The binder covers a patch of β-strands and adjoining loops on the sporulation protein YqfC from Eubacteriales, a surface that mixes aromatic, aliphatic and polar side chains. The target sequence shown may be one domain of the protein, and the binder is a 64-residue minibinder with three helices.

Target: MGQSLKKKMAEVSELPKDVVMGMPVLTMTGQQELCIENYRGMIEYTDSVVRIQTKAGLIKVTGKSLQVAYYTNDEMMIRGQITGIEYQH

Starting design: MSKKEQMQELLAQELEVLRKMREEGDDSDAVHRKQVELFGKMFAVSGLTETREYLSKLYKALAQ

Folding the sequences together gives this model.
Amino acid sequence: MGQSLKKKMAEVSELPKDVVMGMPVLTMTGQQELCIENYRGMIEYTDSVVRIQTKAGLIKVTGKSLQVAYYTNDEMMIRGQITGIEYQH
Amino acid sequence: MSKKEQMQELLAQELEVLRKMREEGDDSDAVHRKQVELFGKMFAVSGLTETREYLSKLYKALAQ
């Protein structure tokens, strides 16, 4: 119910909807880099699987030689050979 | 304090963060910021590759 108002306020304020609503934003460069903004935490990290909690659900990143290159309050960066990205519930 | 001992202390703190997230459902900004702080310290102590190796073992133990 409150999300409709937040969406309208984001449009009026000219802010991107993802910033106002706090939803994750994934930006993939080739198959080698994945940036995740607006994440809540990380609950699994190996060279083949990274699991990240977000408002949109749990995201599983699969691949080879995966490495978290940086991990800040606002964003994280995963590098490696990324073969899959999926939401899990 | 040795590098190994520093990592063991940081991993103990990460385990508590994971417990709060998984068992208590704690999704607060405070828990998030603590995890960010811990990862930054682990990266500084052991670098990216060793930190991944330590964390992989921790997470596999939690999955039982």

All structures and binding outcomes here are computational estimates, and none has been measured. Each mutation is made in the working design, the best binder so far, which at first is the starting design.

What does Gln35→Met do in the binder's second helix? It is predicted to diminish binding sharply. Glutamine hydrogen-bonds to the target's Met42 backbone and to Tyr71, while also resting against that tyrosine. Methionine is similar in length but lacks the amide, so losing those bonds is the likely cause, although the variant cannot be placed reliably on the target.

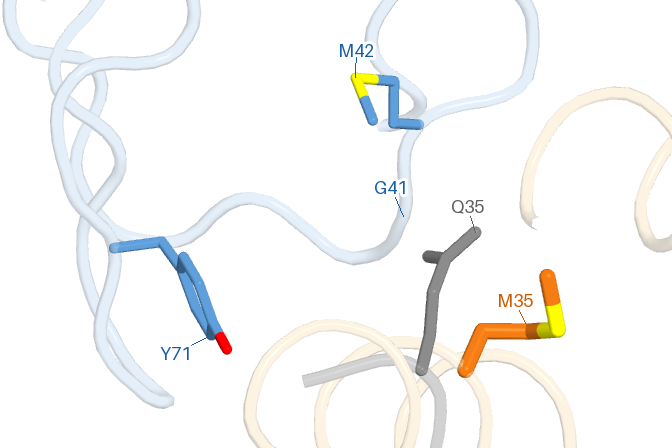
Gln35→Met beside target Gly41, Met42 and Tyr71, with the old side chain gray, the new one orange and target residues blue. These views use one predicted model apiece and draw its polar contacts as dashes; the description keeps to bonds found in a majority of the models.

How does Tyr59→Glu fare in the third helix? Predicted binding falls steeply. The tyrosine lies across the target's Ile43, Glu44 and Tyr45, whereas the glutamate design has no dependable bound arrangement. Removing a broad ring and bringing a negative charge near target Glu44 may both contribute.

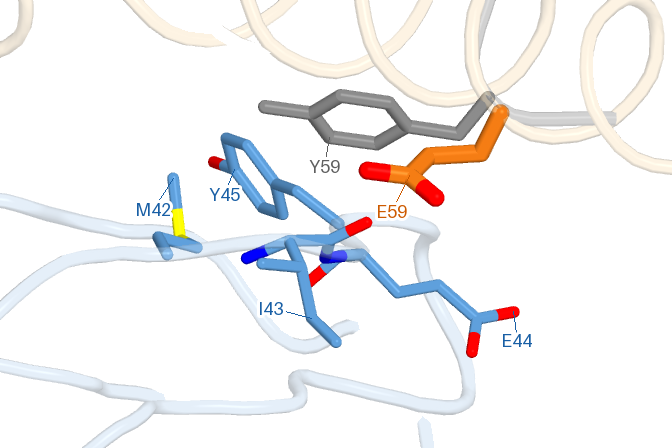
Tyr59→Glu, overlaid on the earlier pose, with target Ile43, Glu44 and Tyr45.

What follows from His32→Leu in the second helix? This mutation is predicted to diminish binding greatly. Histidine sits against the target's Tyr39 and Arg40 and hydrogen-bonds to the backbone of Arg40 and Asn73. The variant's placement is uncertain, but a leucine side chain cannot form such bonds, which suggests that nonpolar bulk alone is insufficient here.

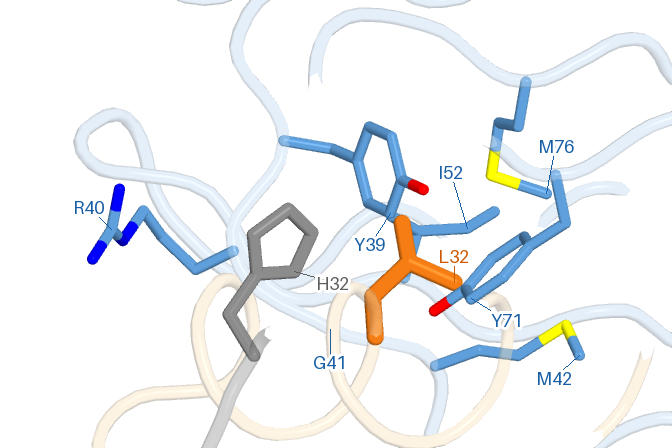
His32→Leu, overlaid on the earlier pose, with target residues including Tyr39, Arg40 and Tyr71.

What is the effect of Leu15→Ala in the first helix? It is predicted to boost binding, and Ala15 enters the working design. Neither leucine nor alanine keeps in touch with the target, so the contacts do not explain the gain.

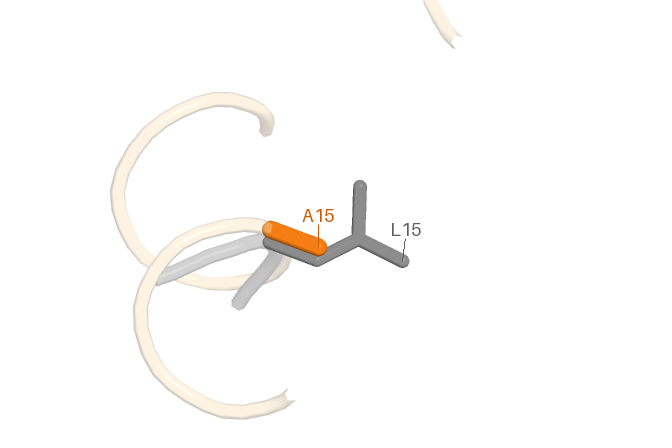
Leu15→Ala, with no target residue near enough to draw.

How does the second helix respond to Phe39→Pro? A large loss of binding is predicted. The binder's phenylalanine nestles against target Met42, Tyr45 and Tyr71, and with proline no trustworthy complex emerges. Proline removes the aromatic ring and lacks the backbone NH that a helix uses for its own hydrogen bonds, so it probably harms both the contact and the helix supporting it.

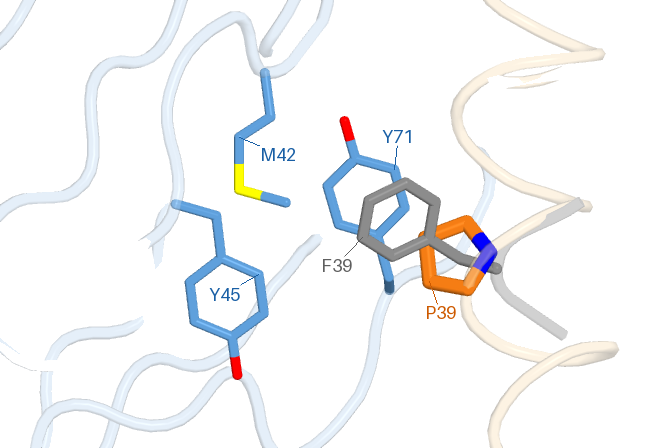
Phe39→Pro, overlaid on the earlier pose, with target Met42, Tyr45 and Tyr71.

What happens with Arg52→Ile in the third helix? Binding is predicted to diminish markedly. Arginine reaches along the target's Tyr45 and Asp47 and hydrogen-bonds to the Leu66 backbone. Short, branched isoleucine has neither the reach nor the polar tip, a plausible reason for the loss, though its own contacts cannot be assigned with confidence.

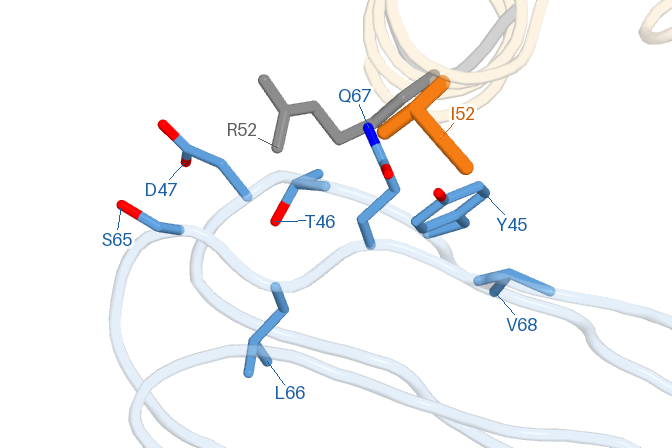
Arg52→Ile, overlaid on the earlier pose, with target residues including Tyr45, Asp47 and Leu66.

What about Leu48→Pro, earlier in that helix? The design is predicted to bind far more weakly. Leucine leans on the target's Gln67 and Ala69, while proline holds no lasting contact. Nearby, binder Thr49 loses its hydrogen bond to target Gln67, and binder Arg52 lets go of target Asp47 and the Leu66 backbone. New packing by the binder's Arg52, Tyr59 and Lys60 apparently cannot compensate, and the spread of changes suggests that the helix sits differently.

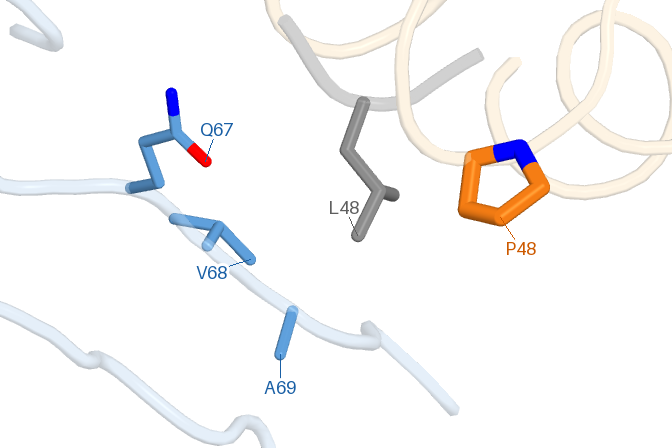
Leu48→Pro near target Gln67, Val68 and Ala69.

What does a larger ring do, as in Phe39→Trp? It is predicted to diminish binding severely. Tryptophan keeps the target's Met42 and Tyr71, leaves Tyr45, and reaches Tyr39 and Met76, while the backbone of binder Gly40 gains a hydrogen bond to Tyr71. However, binder Gln35 loses both its bond and its packing with that tyrosine, and binder Val36 parts from target Thr72. The extra bulk seems to make new contacts at the expense of more valuable ones.

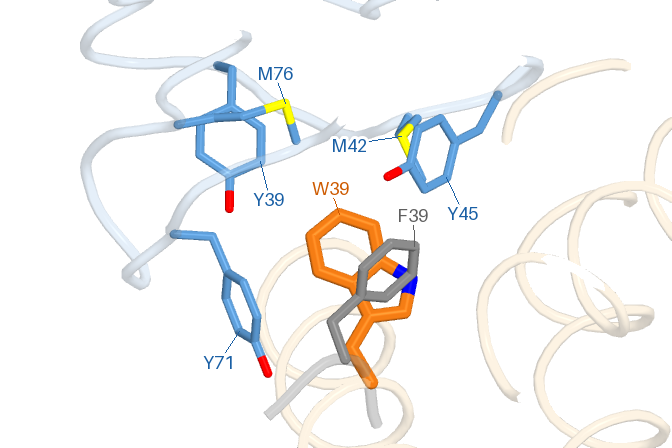
Phe39→Trp among target Tyr39, Met42, Tyr45, Tyr71 and Met76.

And a smaller side chain, as in Phe39→Leu? Modelled binding drops a long way. Leucine still meets the target's Met42 and Tyr71 but misses Tyr45, and binder Gln35 no longer rests against Tyr71. Taken with proline and tryptophan, this suggests that the site is sensitive to the size and shape of phenylalanine as well as its hydrophobicity.

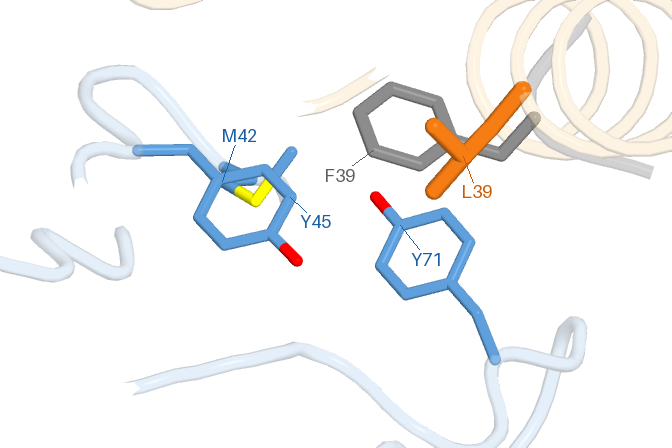
Phe39→Leu beside target Met42, Tyr45 and Tyr71.

How does Asp27→Trp perform in the loop between the first two helices? A boost in binding is predicted. Aspartate only grazes the target's Arg40 and Gln53, whereas tryptophan settles against both and against Ile43. Its broad indole ring can cover the nonpolar portions of these side chains, which appears to outweigh the loss of a salt bridge between binder Asp29 and target Arg40. Trp27 joins Ala15 in the working design.

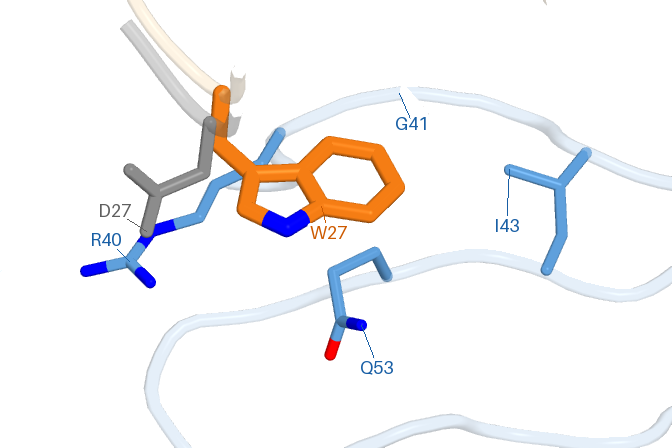
Asp27→Trp with target Arg40, Gly41, Ile43 and Gln53.

What comes of Lys34→Arg in the second helix? Predicted binding stays about the same. The positive charge is preserved and neither residue engages the target consistently, so the interface probably sees little difference. Lys34 stays.

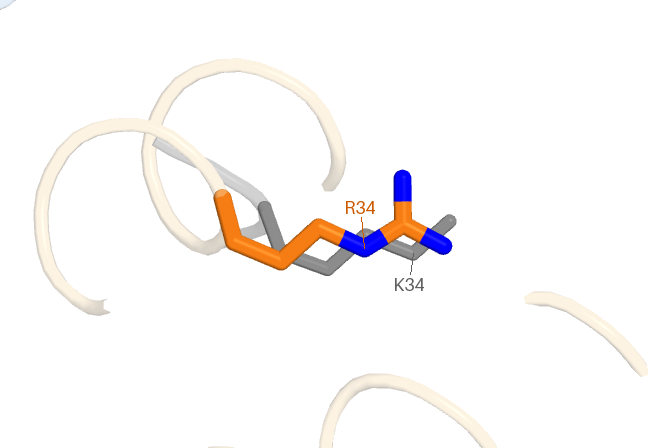
Lys34→Arg, with no target residue close enough to show.

Where does Thr49→Asn, in the third helix, leave the design? It is predicted to leave binding essentially unchanged. Both small polar side chains hydrogen-bond to the target's Gln67, so they seem to do the same job. Binder Arg22 gains a bond to the backbone of target Ile43 without evident benefit, and the working design keeps Thr49.

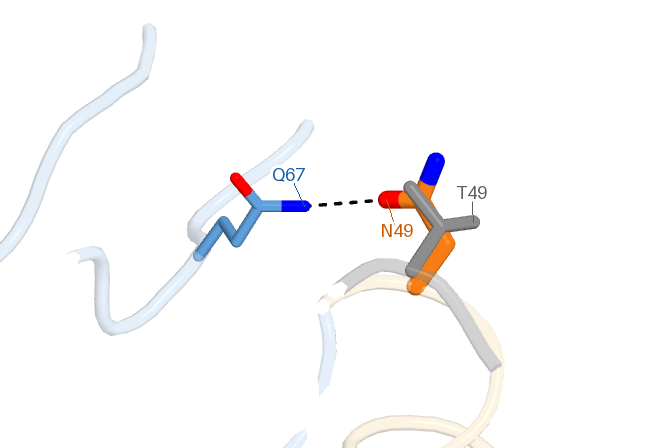
Thr49→Asn next to target Gln67.

What does Gln35→Phe bring to the second helix? It is predicted to diminish binding strongly. The ring touches the target's Met42 and Tyr71 but cannot reproduce glutamine's hydrogen bonds to them. Binder Leu18 and Met21 also lose contact with target Ile43, and binder His32 stops packing against target Arg40, although binder Tyr59 picks up Met42. Since methionine also fares poorly here, the amide is probably what matters.

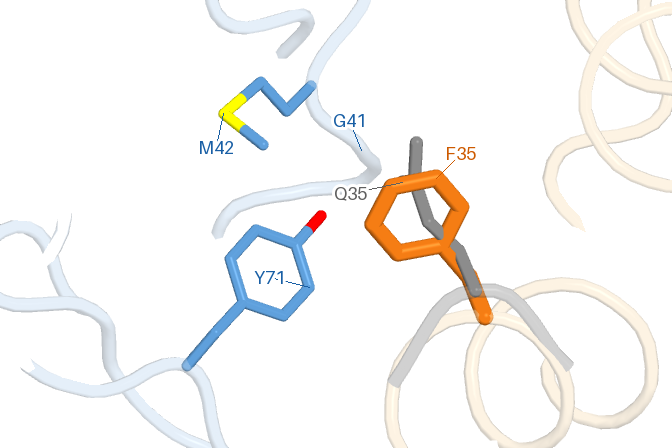
Gln35→Phe beside target Gly41, Met42 and Tyr71.

How does Arg33→Gln, in the same helix, compare? No appreciable change in binding is predicted. Either residue merely brushes the target's Asn73, consistent with a peripheral role. Next door, binder His32 trades its bonds to the backbone of target Arg40 and Asn73 for one to Tyr39, hinting that it has more than one workable arrangement. Arg33 is retained.

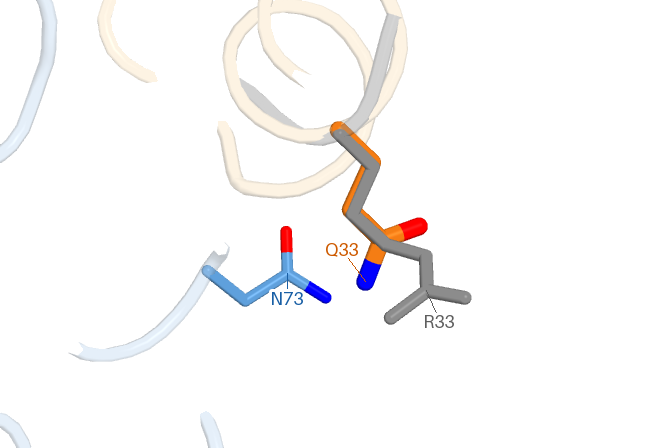
Arg33→Gln near target Asn73.

What does Phe39→Trp do now that the binder carries Trp27? Binding is again predicted to diminish greatly. Tryptophan exchanges the target's Tyr45 for Tyr39 and Met76, and the backbones of binder Trp39 and Gly40 both bond to target Tyr71. As before, binder Gln35 loses its hold on Tyr71 and binder Val36 leaves target Thr72, so the altered loop apparently does nothing to relieve this local mismatch.

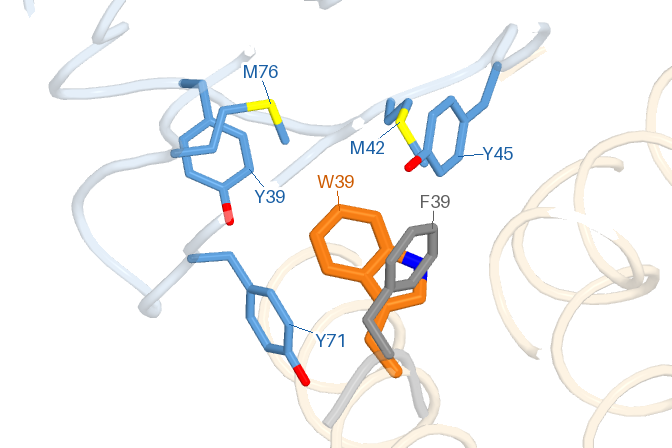
Phe39→Trp with target Tyr39, Met42, Tyr45, Tyr71 and Met76.

What results from Leu48→Phe in the third helix? The mutation is predicted to diminish binding. In the current working design leucine contacts the target's Gln67, and phenylalanine touches both Gln67 and Ala69. These contacts do not account for the loss, though the rigid ring may fit less comfortably. Leu48 remains.

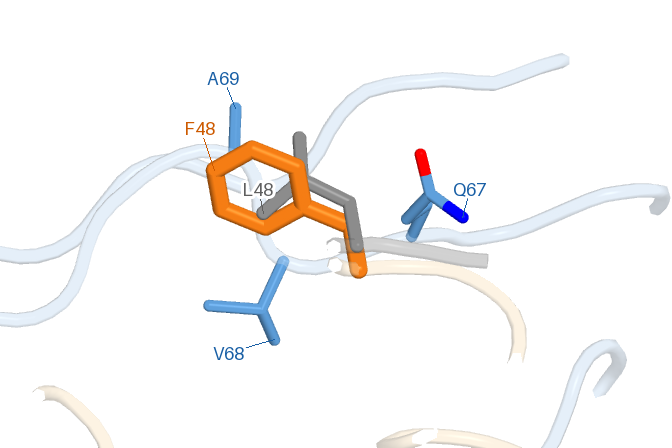
Leu48→Phe beside target Gln67, Val68 and Ala69.

How does Leu18→Gln play out in the first helix? It is predicted to boost binding greatly, and Gln18 is carried forward. Leucine lies against the target's Ile43, whereas glutamine hydrogen-bonds to the Met42 backbone. Binder Met21 and Arg22 give up their packing against target Ile43, and Arg22 bonds to its backbone instead. This strand seems to offer backbone groups that are better served by polar partners than by nonpolar cover.

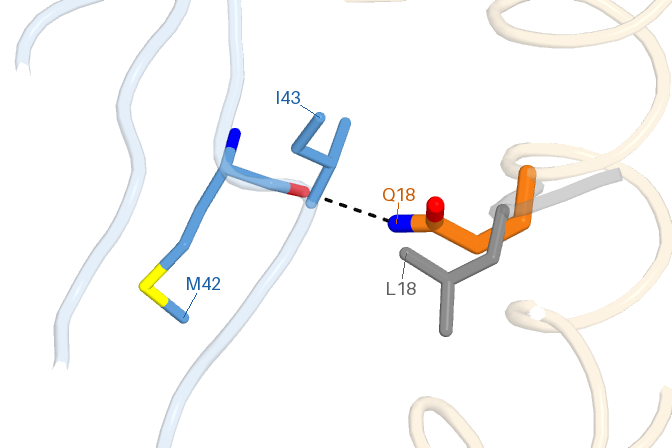
Leu18→Gln with target Met42 and Ile43.

The best design overall is Leu15→Ala + Leu18→Gln + Asp27→Trp. It is predicted to bind far better than the starting design, and its interface is modelled with confidence.

Final design: MSKKEQMQELLAQEAEVQRKMREEGDWSDAVHRKQVELFGKMFAVSGLTETREYLSKLYKALAQ

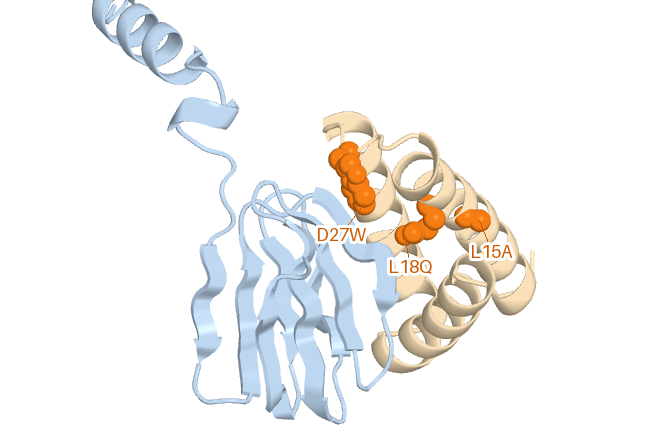
The final complex, with the target pale blue, the binder pale orange and side chains that differ from the start as orange spheres.

For this target, the predictions favor a binder that offers hydrogen bonds to the backbone. Binder Gln18 and Gln35 pair with target Met42, binder Arg22 with target Ile43, binder His32 with target Arg40 and Asn73, and binder Arg52 with target Leu66. Around these bonds they favor well-fitted packing: binder Phe39 against target Met42 and Tyr71, binder Tyr59 across target Ile43 to Tyr45, binder Leu48 by target Gln67 and Ala69, and binder Trp27 over target Arg40, Ile43 and Gln53. Alanine is preferred to leucine at binder position 15, threonine and asparagine serve about equally at 49, and the polar exchanges tried at 33 and 34 matter little.

The predictions disfavor the nonpolar residues tried at binder positions 18, 32, 35 and 52, proline at the helical positions 39 and 48, glutamate at 59, phenylalanine at 48, and either tryptophan or leucine at 39. Added bulk is expected to help at the loosely engaged loop position 27, but to hurt where it disturbs the hold of binder Gln35 on the target.